Designing an antibody Fv against sporulation protein YabP

The target is sporulation protein YabP from Bacillota: MEDKDFDGAEGHVVTITNREQVSIGGVIHVDSFDDQEIIVDTDLGTLNLKGEDLHIKQLSLDEGYLEVEGVVNSVAYSIRPKGRGERAKSLLERILR

The starting Fv, numbered sequentially along each chain, is: VH: QVQLVQSGAEVKKPGASVKVSCKGSGYSFTGHNLHWVRQAPGQRLEWIGEINPKKGRTKYNQKFKGRVTLTVDISASTAYMELSSLRSEDTAVYYCARLNLEALYALDIWGQGTLVTVSS VL: DVVMTQSPLSLPVTPGEPASISCRSSQSLQYKDGNNYLNWYLQKPGQSPQLLIYGASNRASGVPDRFSGSGSGTDFTLKISRVEAEDVGVYYCMQSLQRPYTFGQGTKVEIK

The two are predicted to dock like this:
Amino acid sequence: MEDKDFDGAEGHVVTITNREQVSIGGVIHVDSFDDQEIIVDTDLGTLNLKGEDLHIKQLSLDEGYLEVEGVVNSVAYSIRPKGRGERAKSLLERILR
Amino acid sequence: QVQLVQSGAEVKKPGASVKVSCKGSGYSFTGHNLHWVRQAPGQRLEWIGEINPKKGRTKYNQKFKGRVTLTVDISASTAYMELSSLRSEDTAVYYCARLNLEALYALDIWGQGTLVTVSS
Amino acid sequence: DVVMTQSPLSLPVTPGEPASISCRSSQSLQYKDGNNYLNWYLQKPGQSPQLLIYGASNRASGVPDRFSGSGSGTDFTLKISRVEAEDVGVYYCMQSLQRPYTFGQGTKVEIK
Repeated sequence: MEDKDFDGAEGHVVTITNREQVSIGGVIHVDSFDDQEIIVDTDLGTLNLKGEDLHIKQLSLDEGYLEVEGVVNSVAYSIRPKGRGERAKSLLERILR
Repeated sequence: QVQLVQSGAEVKKPGASVKVSCKGSGYSFTGHNLHWVRQAPGQRLEWIGEINPKKGRTKYNQKFKGRVTLTVDISASTAYMELSSLRSEDTAVYYCARLNLEALYALDIWGQGTLVTVSS
Repeated sequence: DVVMTQSPLSLPVTPGEPASISCRSSQSLQYKDGNNYLNWYLQKPGQSPQLLIYGASNRASGVPDRFSGSGSGTDFTLKISRVEAEDVGVYYCMQSLQRPYTFGQGTKVEIK
């Protein structure tokens, strides 16, 4: 499979260049932003980008694309255990126990 | 439809405080920072400050430092601007406005404005 | 603070004729990303400001194509190709590159 072959359940990619530019695909909407933190919902969950002097160079919700400049300190996903039921037994939940 | 609806006109005496509300509807309230701008009679528009609704982080025009407080009630999709120690020079129409990142940080939607009159 | 200077401050026009408004900033509004953070607003009589142009040259949604913006860096222009009666009001430029955000003095466009 080539890198361009994104499966339909995951069309989310993050590219960090020199810790000063972040390109994010699969963006559903922006939940919060300022110069220290950007929070977006993606196909694979909520992504928290933390940094300094963060600036949004481009946002297209139609294309699901976000480009950010600034000093990148961390990129993290929120971990949310599944509820009761089959999907609540996800690998992530079991790892955290 | 996207809109910002502000509270009604206020008349205050010097030294009092005023709190103006701004309710957003038709869009993701936390996804857009809210800005406050005023316009005194015959004067240019003047930026007061902004708030990140999700984190509560604020930035203020230094001209108003110590007299203005911006807050938000996310559950009500409502932002508030409180201005204290009012003077006659604070007589103005106060606007809230939404920042739009897809419009390169423009203020794309404005509330209808709230006239605050400060008089003896 | 970035100082925004508009000219003219008063612009009487005849309907159907073009109009042009200049905005000059005390510092470049072009950021390292290549974008110019310059916005144009119209405040019609008795109304709140409405966005016309963002990024110096992009029309906001619903803005007629008789409005166009141009310029880069410190010098910007708003043009109305054929002024209509509904275009009367005060036009403001605004920079959103750095805090505090600042506005020009306004240009009052009115029918003569």

All the structures and effects we discuss come from computation, and none has been measured.

We begin with VH K55R, L101Y and L104H. When these enter the starting design, our first reference, predicted binding is greatly weakened. VH Lys55 has a salt bridge to target Glu37, whereas the arginine bonds to the backbone of target Thr42 and Asp43. VH Leu101 rests against target Phe33, Ile56 and Leu59, but the tyrosine lies against Leu61 instead. VH position 104 makes little contact either way. The whole binder shifts, so we cannot single out a culprit.

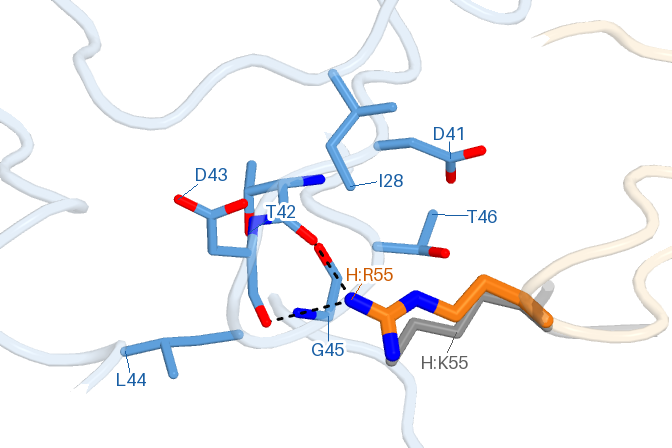
VH K55R near target Thr42 and Asp43, with the old binder laid onto the new pose, the old side chain gray, the new one orange and target residues blue. Throughout, dashed lines are the polar contacts of just the one model drawn; the text goes by what most predictions agree on, which may be fewer bonds.

Introduced into the same reference, VL Y37I impairs predicted binding. The tyrosine leans on target His55 and hydrogen bonds to it. Isoleucine, shorter and without a hydroxyl, keeps no lasting contact, and the bond from VL Asp33 to that histidine goes too. Reach and a polar tip both seem useful here.

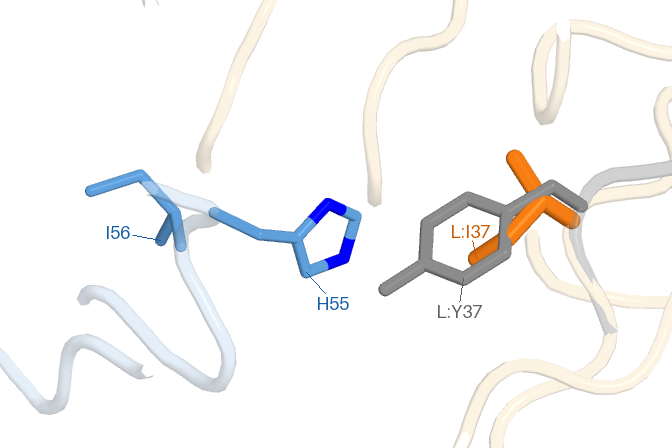
VL Y37I beside target His55 and Ile56.

Next, VL S96N produces looser computed binding than the reference. Neither residue holds onto the target. Elsewhere, VH Leu101 gains contact with target Val30, while VH Asn52 loses its bond to target Asp34 and VH Arg57 leaves target Gln36. Any effect seems indirect, since the local contacts do not explain it.

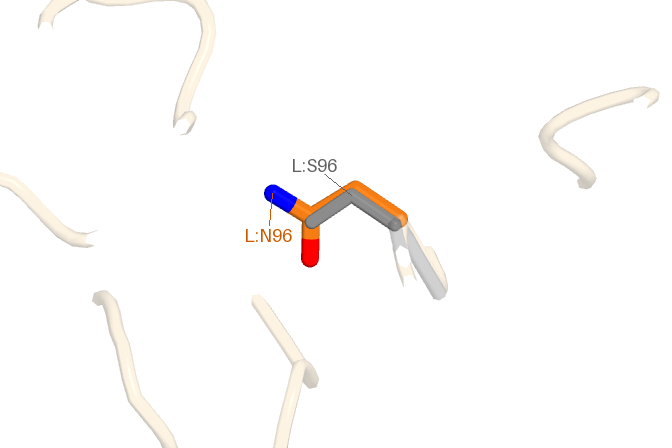
VL S96N, with no target residue near enough to draw.

When VH S28R, VL K32R and VL D33E are introduced together, predicted binding improves. VH Ser28 only grazes the target, but arginine lies against target His29, hydrogen bonds to it and forms a salt bridge with Asp31. A long, positive side chain plausibly suits this acidic spot.

VL Lys32 hardly reaches target Glu69, and its replacement settles against Gly70. VL Glu33 gives up the aspartate's contacts with target His55 and Lys57, while VL Tyr31 picks up target Asp53 and Glu69. This step alone cannot divide the credit, and all three changes go forward in the new reference.

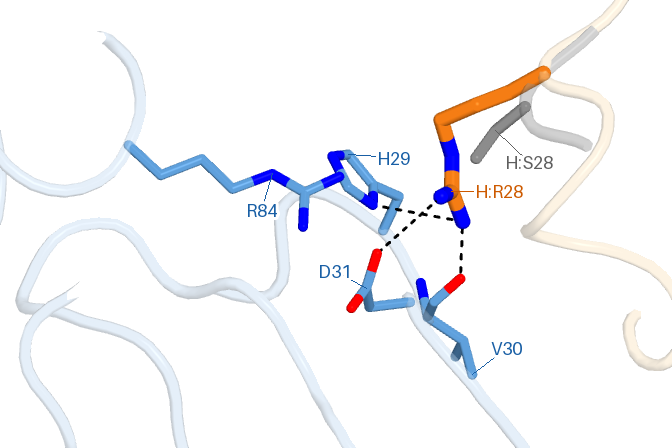
VH S28R beside target His29, Val30 and Asp31.

Placed in this new reference, VH R28T impairs modelled binding. Threonine is short and uncharged, and keeps none of the arginine's hold on target His29 and Asp31. With the other contacts unchanged, we can infer that the arginine itself contributes.

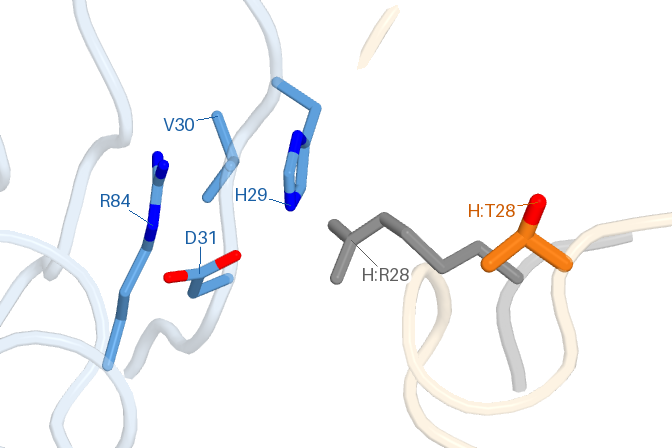
VH R28T beside target His29, Val30 and Asp31.

Compared with the reference, VH R28S, K54R and Y105I produce much looser predicted binding. Serine gives up the salt bridge to target Asp31, and VH position 54 moves its contact from target Ser32 to Asp31. VH Tyr105 sits against target Ile56 and bonds to its backbone, whereas isoleucine touches Phe33 instead. Losing polar anchors at separate sites may explain the large drop.

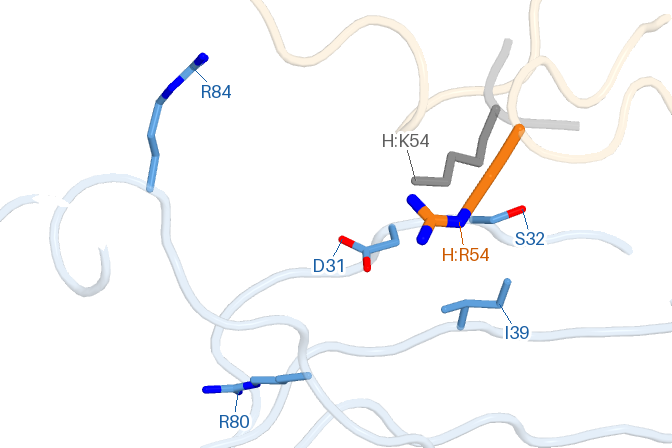
VH K54R near target Asp31, Ser32 and Ile39.

When VH N52D is introduced, computed binding is essentially unchanged. Aspartate keeps the hydrogen bond to target Ser32 but lacks the asparagine's bond to the Phe33 backbone, and VL Tyr31 loses a bond to target Asp53. A similar small, polar shape may be enough here. The reference keeps its asparagine.

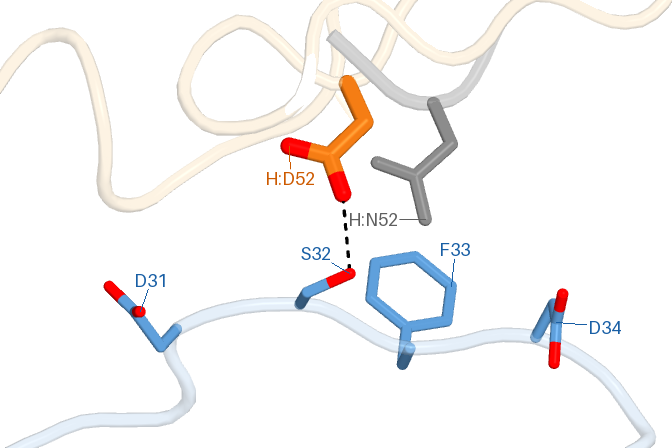
VH N52D beside target Ser32, Phe33 and Asp34.

Introduced together, VH R28K, VH Y105R and VL Y37L severely impair predicted binding. In the reference, VH Arg28 holds target His29 and Asp31, and both tyrosines bond to the backbone of target Ile56. The variant cannot be placed reliably on the target, so we have no new contacts to read. Removing both tyrosines is a plausible cause, but only a guess.

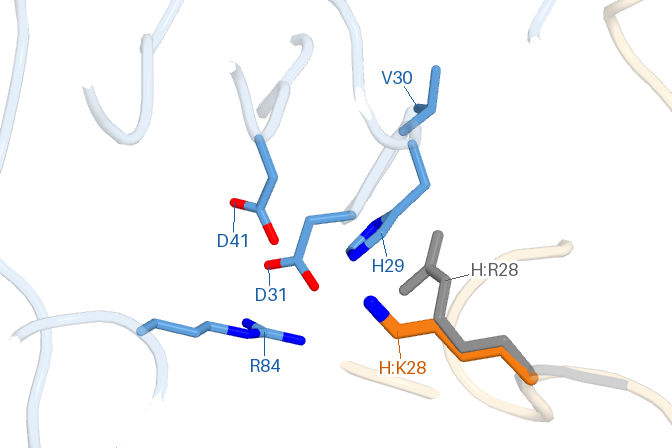
VH R28K near target His29 and Asp31, with the variant laid onto the earlier design's pose.

Against the reference, VL Y31N, Y37W and L97Y give far looser modelled binding. VL Tyr31 spans target Asp53, His55 and Glu69, and asparagine holds none of them. The bulky tryptophan only brushes target Ile56, losing the backbone bond. VL Leu97 touches target His55 and bonds to it through its own backbone, which the tyrosine fails to do. VH gains contacts, including a salt bridge from its Arg28 to target Asp41, but these apparently cannot make up for the VL losses.

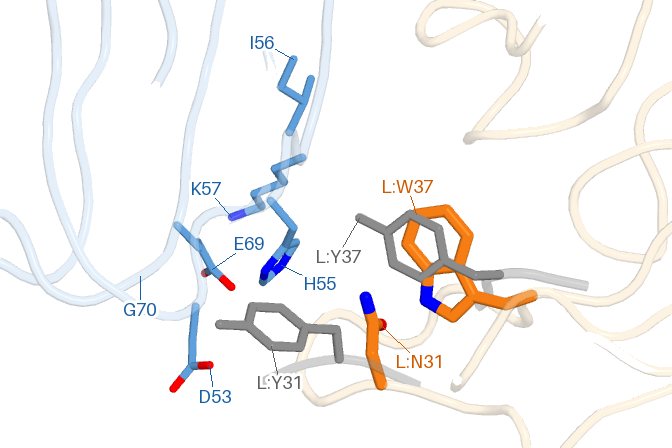
VL Y31N and Y37W near target Asp53, His55, Ile56 and Glu69.

When VH T30K, N52H and E102I enter the reference, predicted binding is sharply weakened. VH position 30 stays at the fringe of target Asp31. Histidine keeps the bond to target Ser32 and presses against Ser32 and Phe33, but loses the bond to the Phe33 backbone. Isoleucine preserves the glutamate's packing with target Leu59 and Leu61, yet drops its bond to the Leu61 backbone. Packing may be a poor substitute for these backbone bonds, though no change is isolated here.

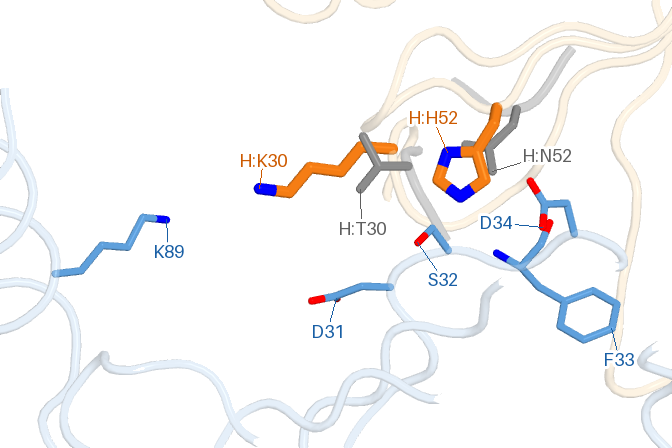
VH N52H and T30K near target Asp31, Ser32 and Phe33.

On its own, VH L101W strongly impairs computed binding. The reference leucine touches target Phe33 and Ile56, and tryptophan keeps both and adds Leu59. Across the interface, however, VL Tyr31 loses a bond to target Asp53, and VL Leu97 loses its bond to target His55. The large ring may fit this hydrophobic patch only by disturbing how VL sits, so more local contact need not mean a better design.

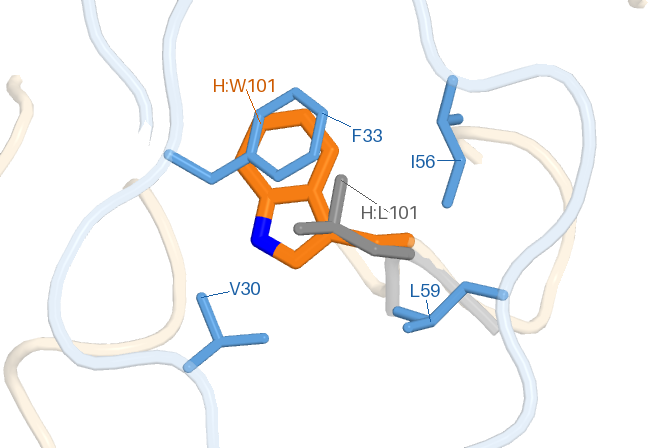
VH L101W among target Val30, Phe33, Ile56 and Leu59.

VH Y105I alone, compared with the reference, produces much looser predicted binding. Once again isoleucine turns to target Phe33, abandoning the tyrosine's packing and backbone bond at Ile56. VH Leu101 also leaves target Ile56, and VL Leu97 loses its bond to target His55. This change could by itself account for a large drop in the earlier combination that included it, and the tyrosine appears to support its neighbours.

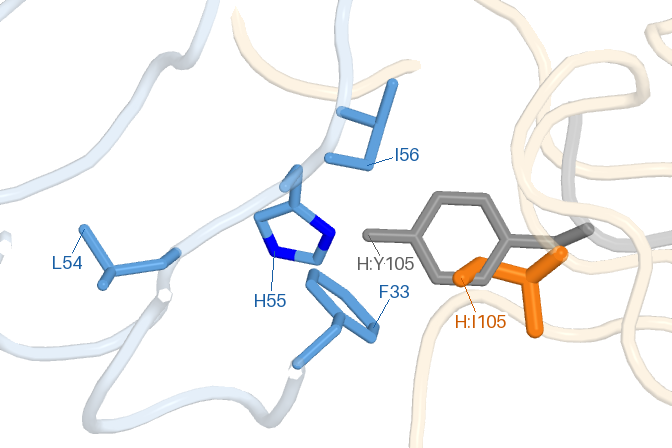
VH Y105I near target Phe33, His55 and Ile56.

When VH N52Y is introduced, modelled binding is weakened. Asparagine bonds to target Ser32 and the Phe33 backbone. Tyrosine instead lies along target Asp31 and Ser32 and bonds to their backbone. Since aspartate also lacks the Phe33 bond and is tolerated, bulk is the likelier problem.

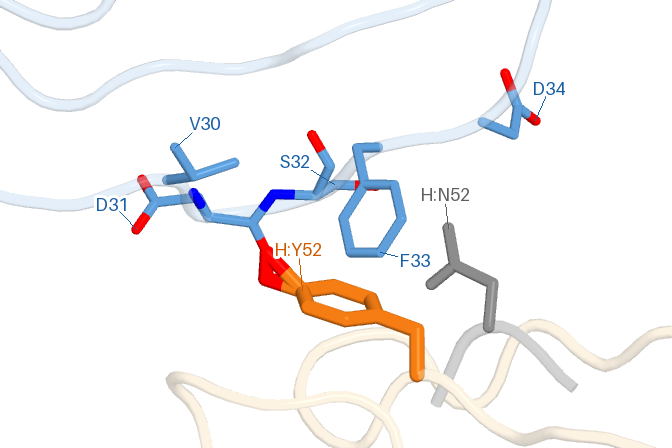
VH N52Y beside target Asp31, Ser32 and Phe33.

Put into the reference, VH R28G impairs predicted binding. Glycine has no side chain to offer target His29 or Asp31, and the arginine's contacts vanish. This agrees with the threonine result and again suggests that length and positive charge matter here.

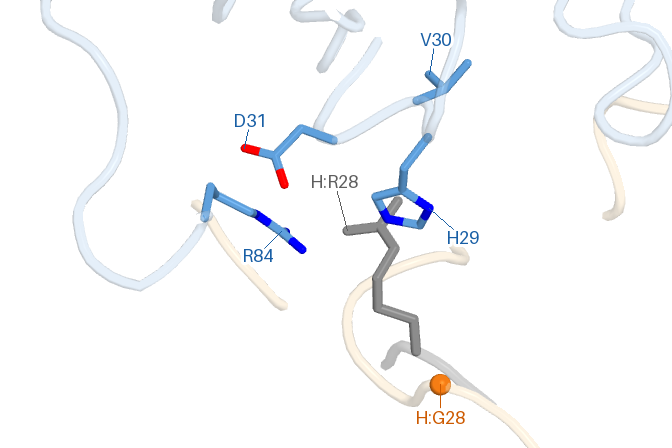
VH R28G beside target His29, Val30 and Asp31.

Compared with the reference, VH N33S produces tighter predicted binding. In that reference the asparagine only skims target Phe33, while the smaller serine nestles against it. VH Thr30 regains a bond to the backbone of target Asp31, VH Arg57 returns to target Gln36, and VH Tyr105 to target His55. In exchange, VL Tyr31 and Tyr37 lose their bonds to target Asp53 and Ile56, respectively. A smaller side chain may let VH seat more closely, and we carry the serine forward in the reference.

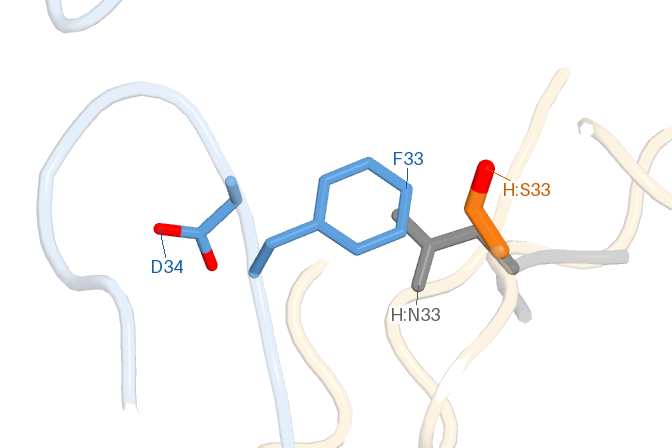
VH N33S beside target Phe33 and Asp34.

When VH T30Y, VH S33M and VL N35D are added to this reference, computed binding is weakened. Tyrosine loses the threonine's bond to the backbone of target Asp31. Methionine reaches target Asp34 as well as Phe33, but VH Leu99 comes away from that phenylalanine. Aspartate loses the asparagine's bond to the backbone of target Lys57, perhaps because its side chain cannot donate a hydrogen bond. Any of these could contribute.

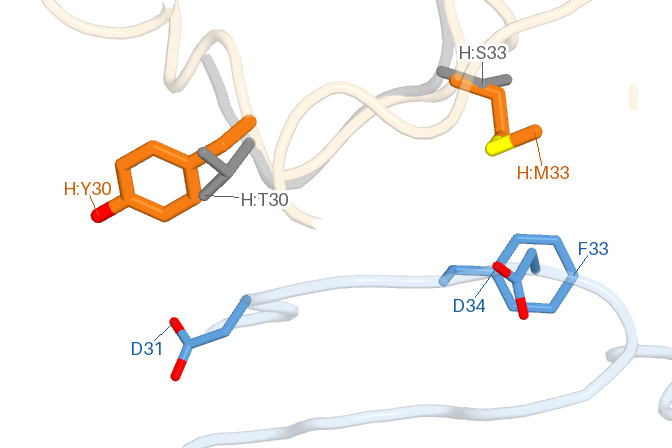
VH S33M and T30Y near target Asp31, Phe33 and Asp34.

Introduced together, VH G31H, VH L99M and VL R32N greatly impair predicted binding. Where glycine makes little contact, histidine engages target His29 and Asp31, and VH Arg28 loses its packing and salt bridge there. The two may compete for the same site. Methionine touches target Phe33 as the leucine does. VL Arg32, which now has a salt bridge to target Glu69, gives way to a neutral hydrogen bond. The lost charge pairs are a plausible explanation.

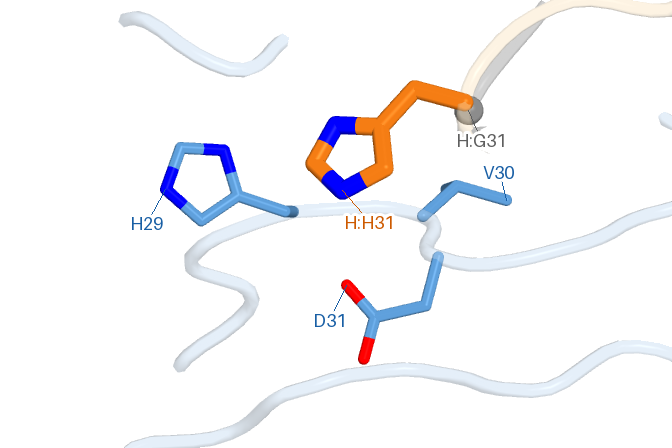
VH G31H beside target His29, Val30 and Asp31.

Relative to the reference, VH N52H, VH Y105R and VL Y37E produce far looser modelled binding. Histidine merely rests on target Asp34, without the asparagine's bonds to Ser32, Phe33 and Asp34. Arginine keeps contact with target His55 but lets go of Ile56, and glutamate scarcely reaches the His55 that VL Tyr37 holds. A salt bridge gained between VH Lys54 and target Asp31 apparently cannot offset these combined losses.

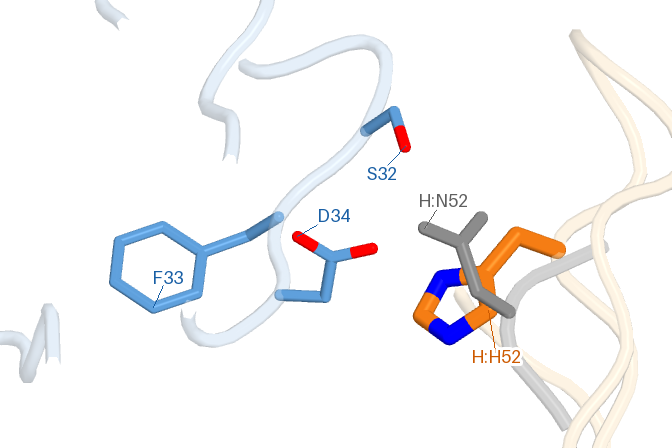
VH N52H beside target Ser32, Phe33 and Asp34.

The best design overall therefore carries VH S28R and N33S with VL K32R and D33E. It is predicted to bind far better than the start, and its interface is modelled with confidence.

Its sequence is: VH: QVQLVQSGAEVKKPGASVKVSCKGSGYRFTGHSLHWVRQAPGQRLEWIGEINPKKGRTKYNQKFKGRVTLTVDISASTAYMELSSLRSEDTAVYYCARLNLEALYALDIWGQGTLVTVSS VL: DVVMTQSPLSLPVTPGEPASISCRSSQSLQYREGNNYLNWYLQKPGQSPQLLIYGASNRASGVPDRFSGSGSGTDFTLKISRVEAEDVGVYYCMQSLQRPYTFGQGTKVEIK

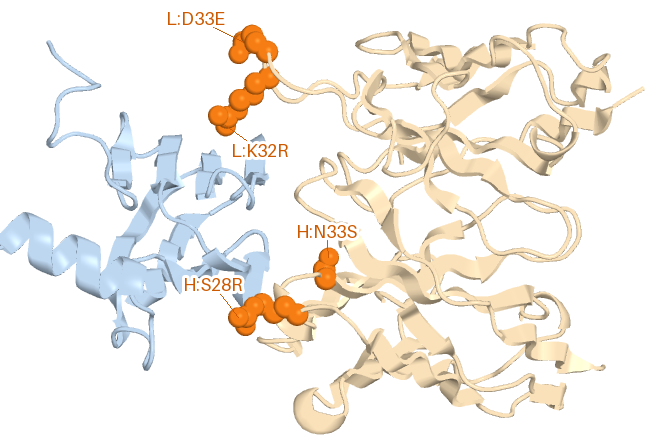
The whole final complex, with the target pale blue, the binder pale orange and the side chains that differ from the start as orange spheres.

So what does YabP want from a binder? Along the target's acidic stretch from His29 to Glu37, the predictions favor long, positive side chains. VH Arg28, facing target His29 and Asp31, has the clearest support. VH Lys55, Arg57 and Lys59 pair with target Asp34, Asp35 and Glu37 between them, though none is tested alone. Close against the strand, small polar residues are favored: serine at VH 33, and asparagine or aspartate at VH 52.

On the hydrophobic patch of target Phe33, Ile56 and Leu59, the predictions favor a medium-sized leucine at VH 101. Around target His55 and Ile56 they favor tyrosines at VH 105 and VL 37, which both pack and hydrogen bond. With evidence only from combined changes, they also favor keeping VL Tyr31 and Arg32 near target Glu69, and the bonds that VH Thr30, VH Glu102 and VL Asn35 make to the target's backbone.

The predictions argue against large rings at VH 52 and 101, against shortening or crowding VH Arg28, and against trading the central tyrosines for side chains that cannot match their reach and hydrogen bonds.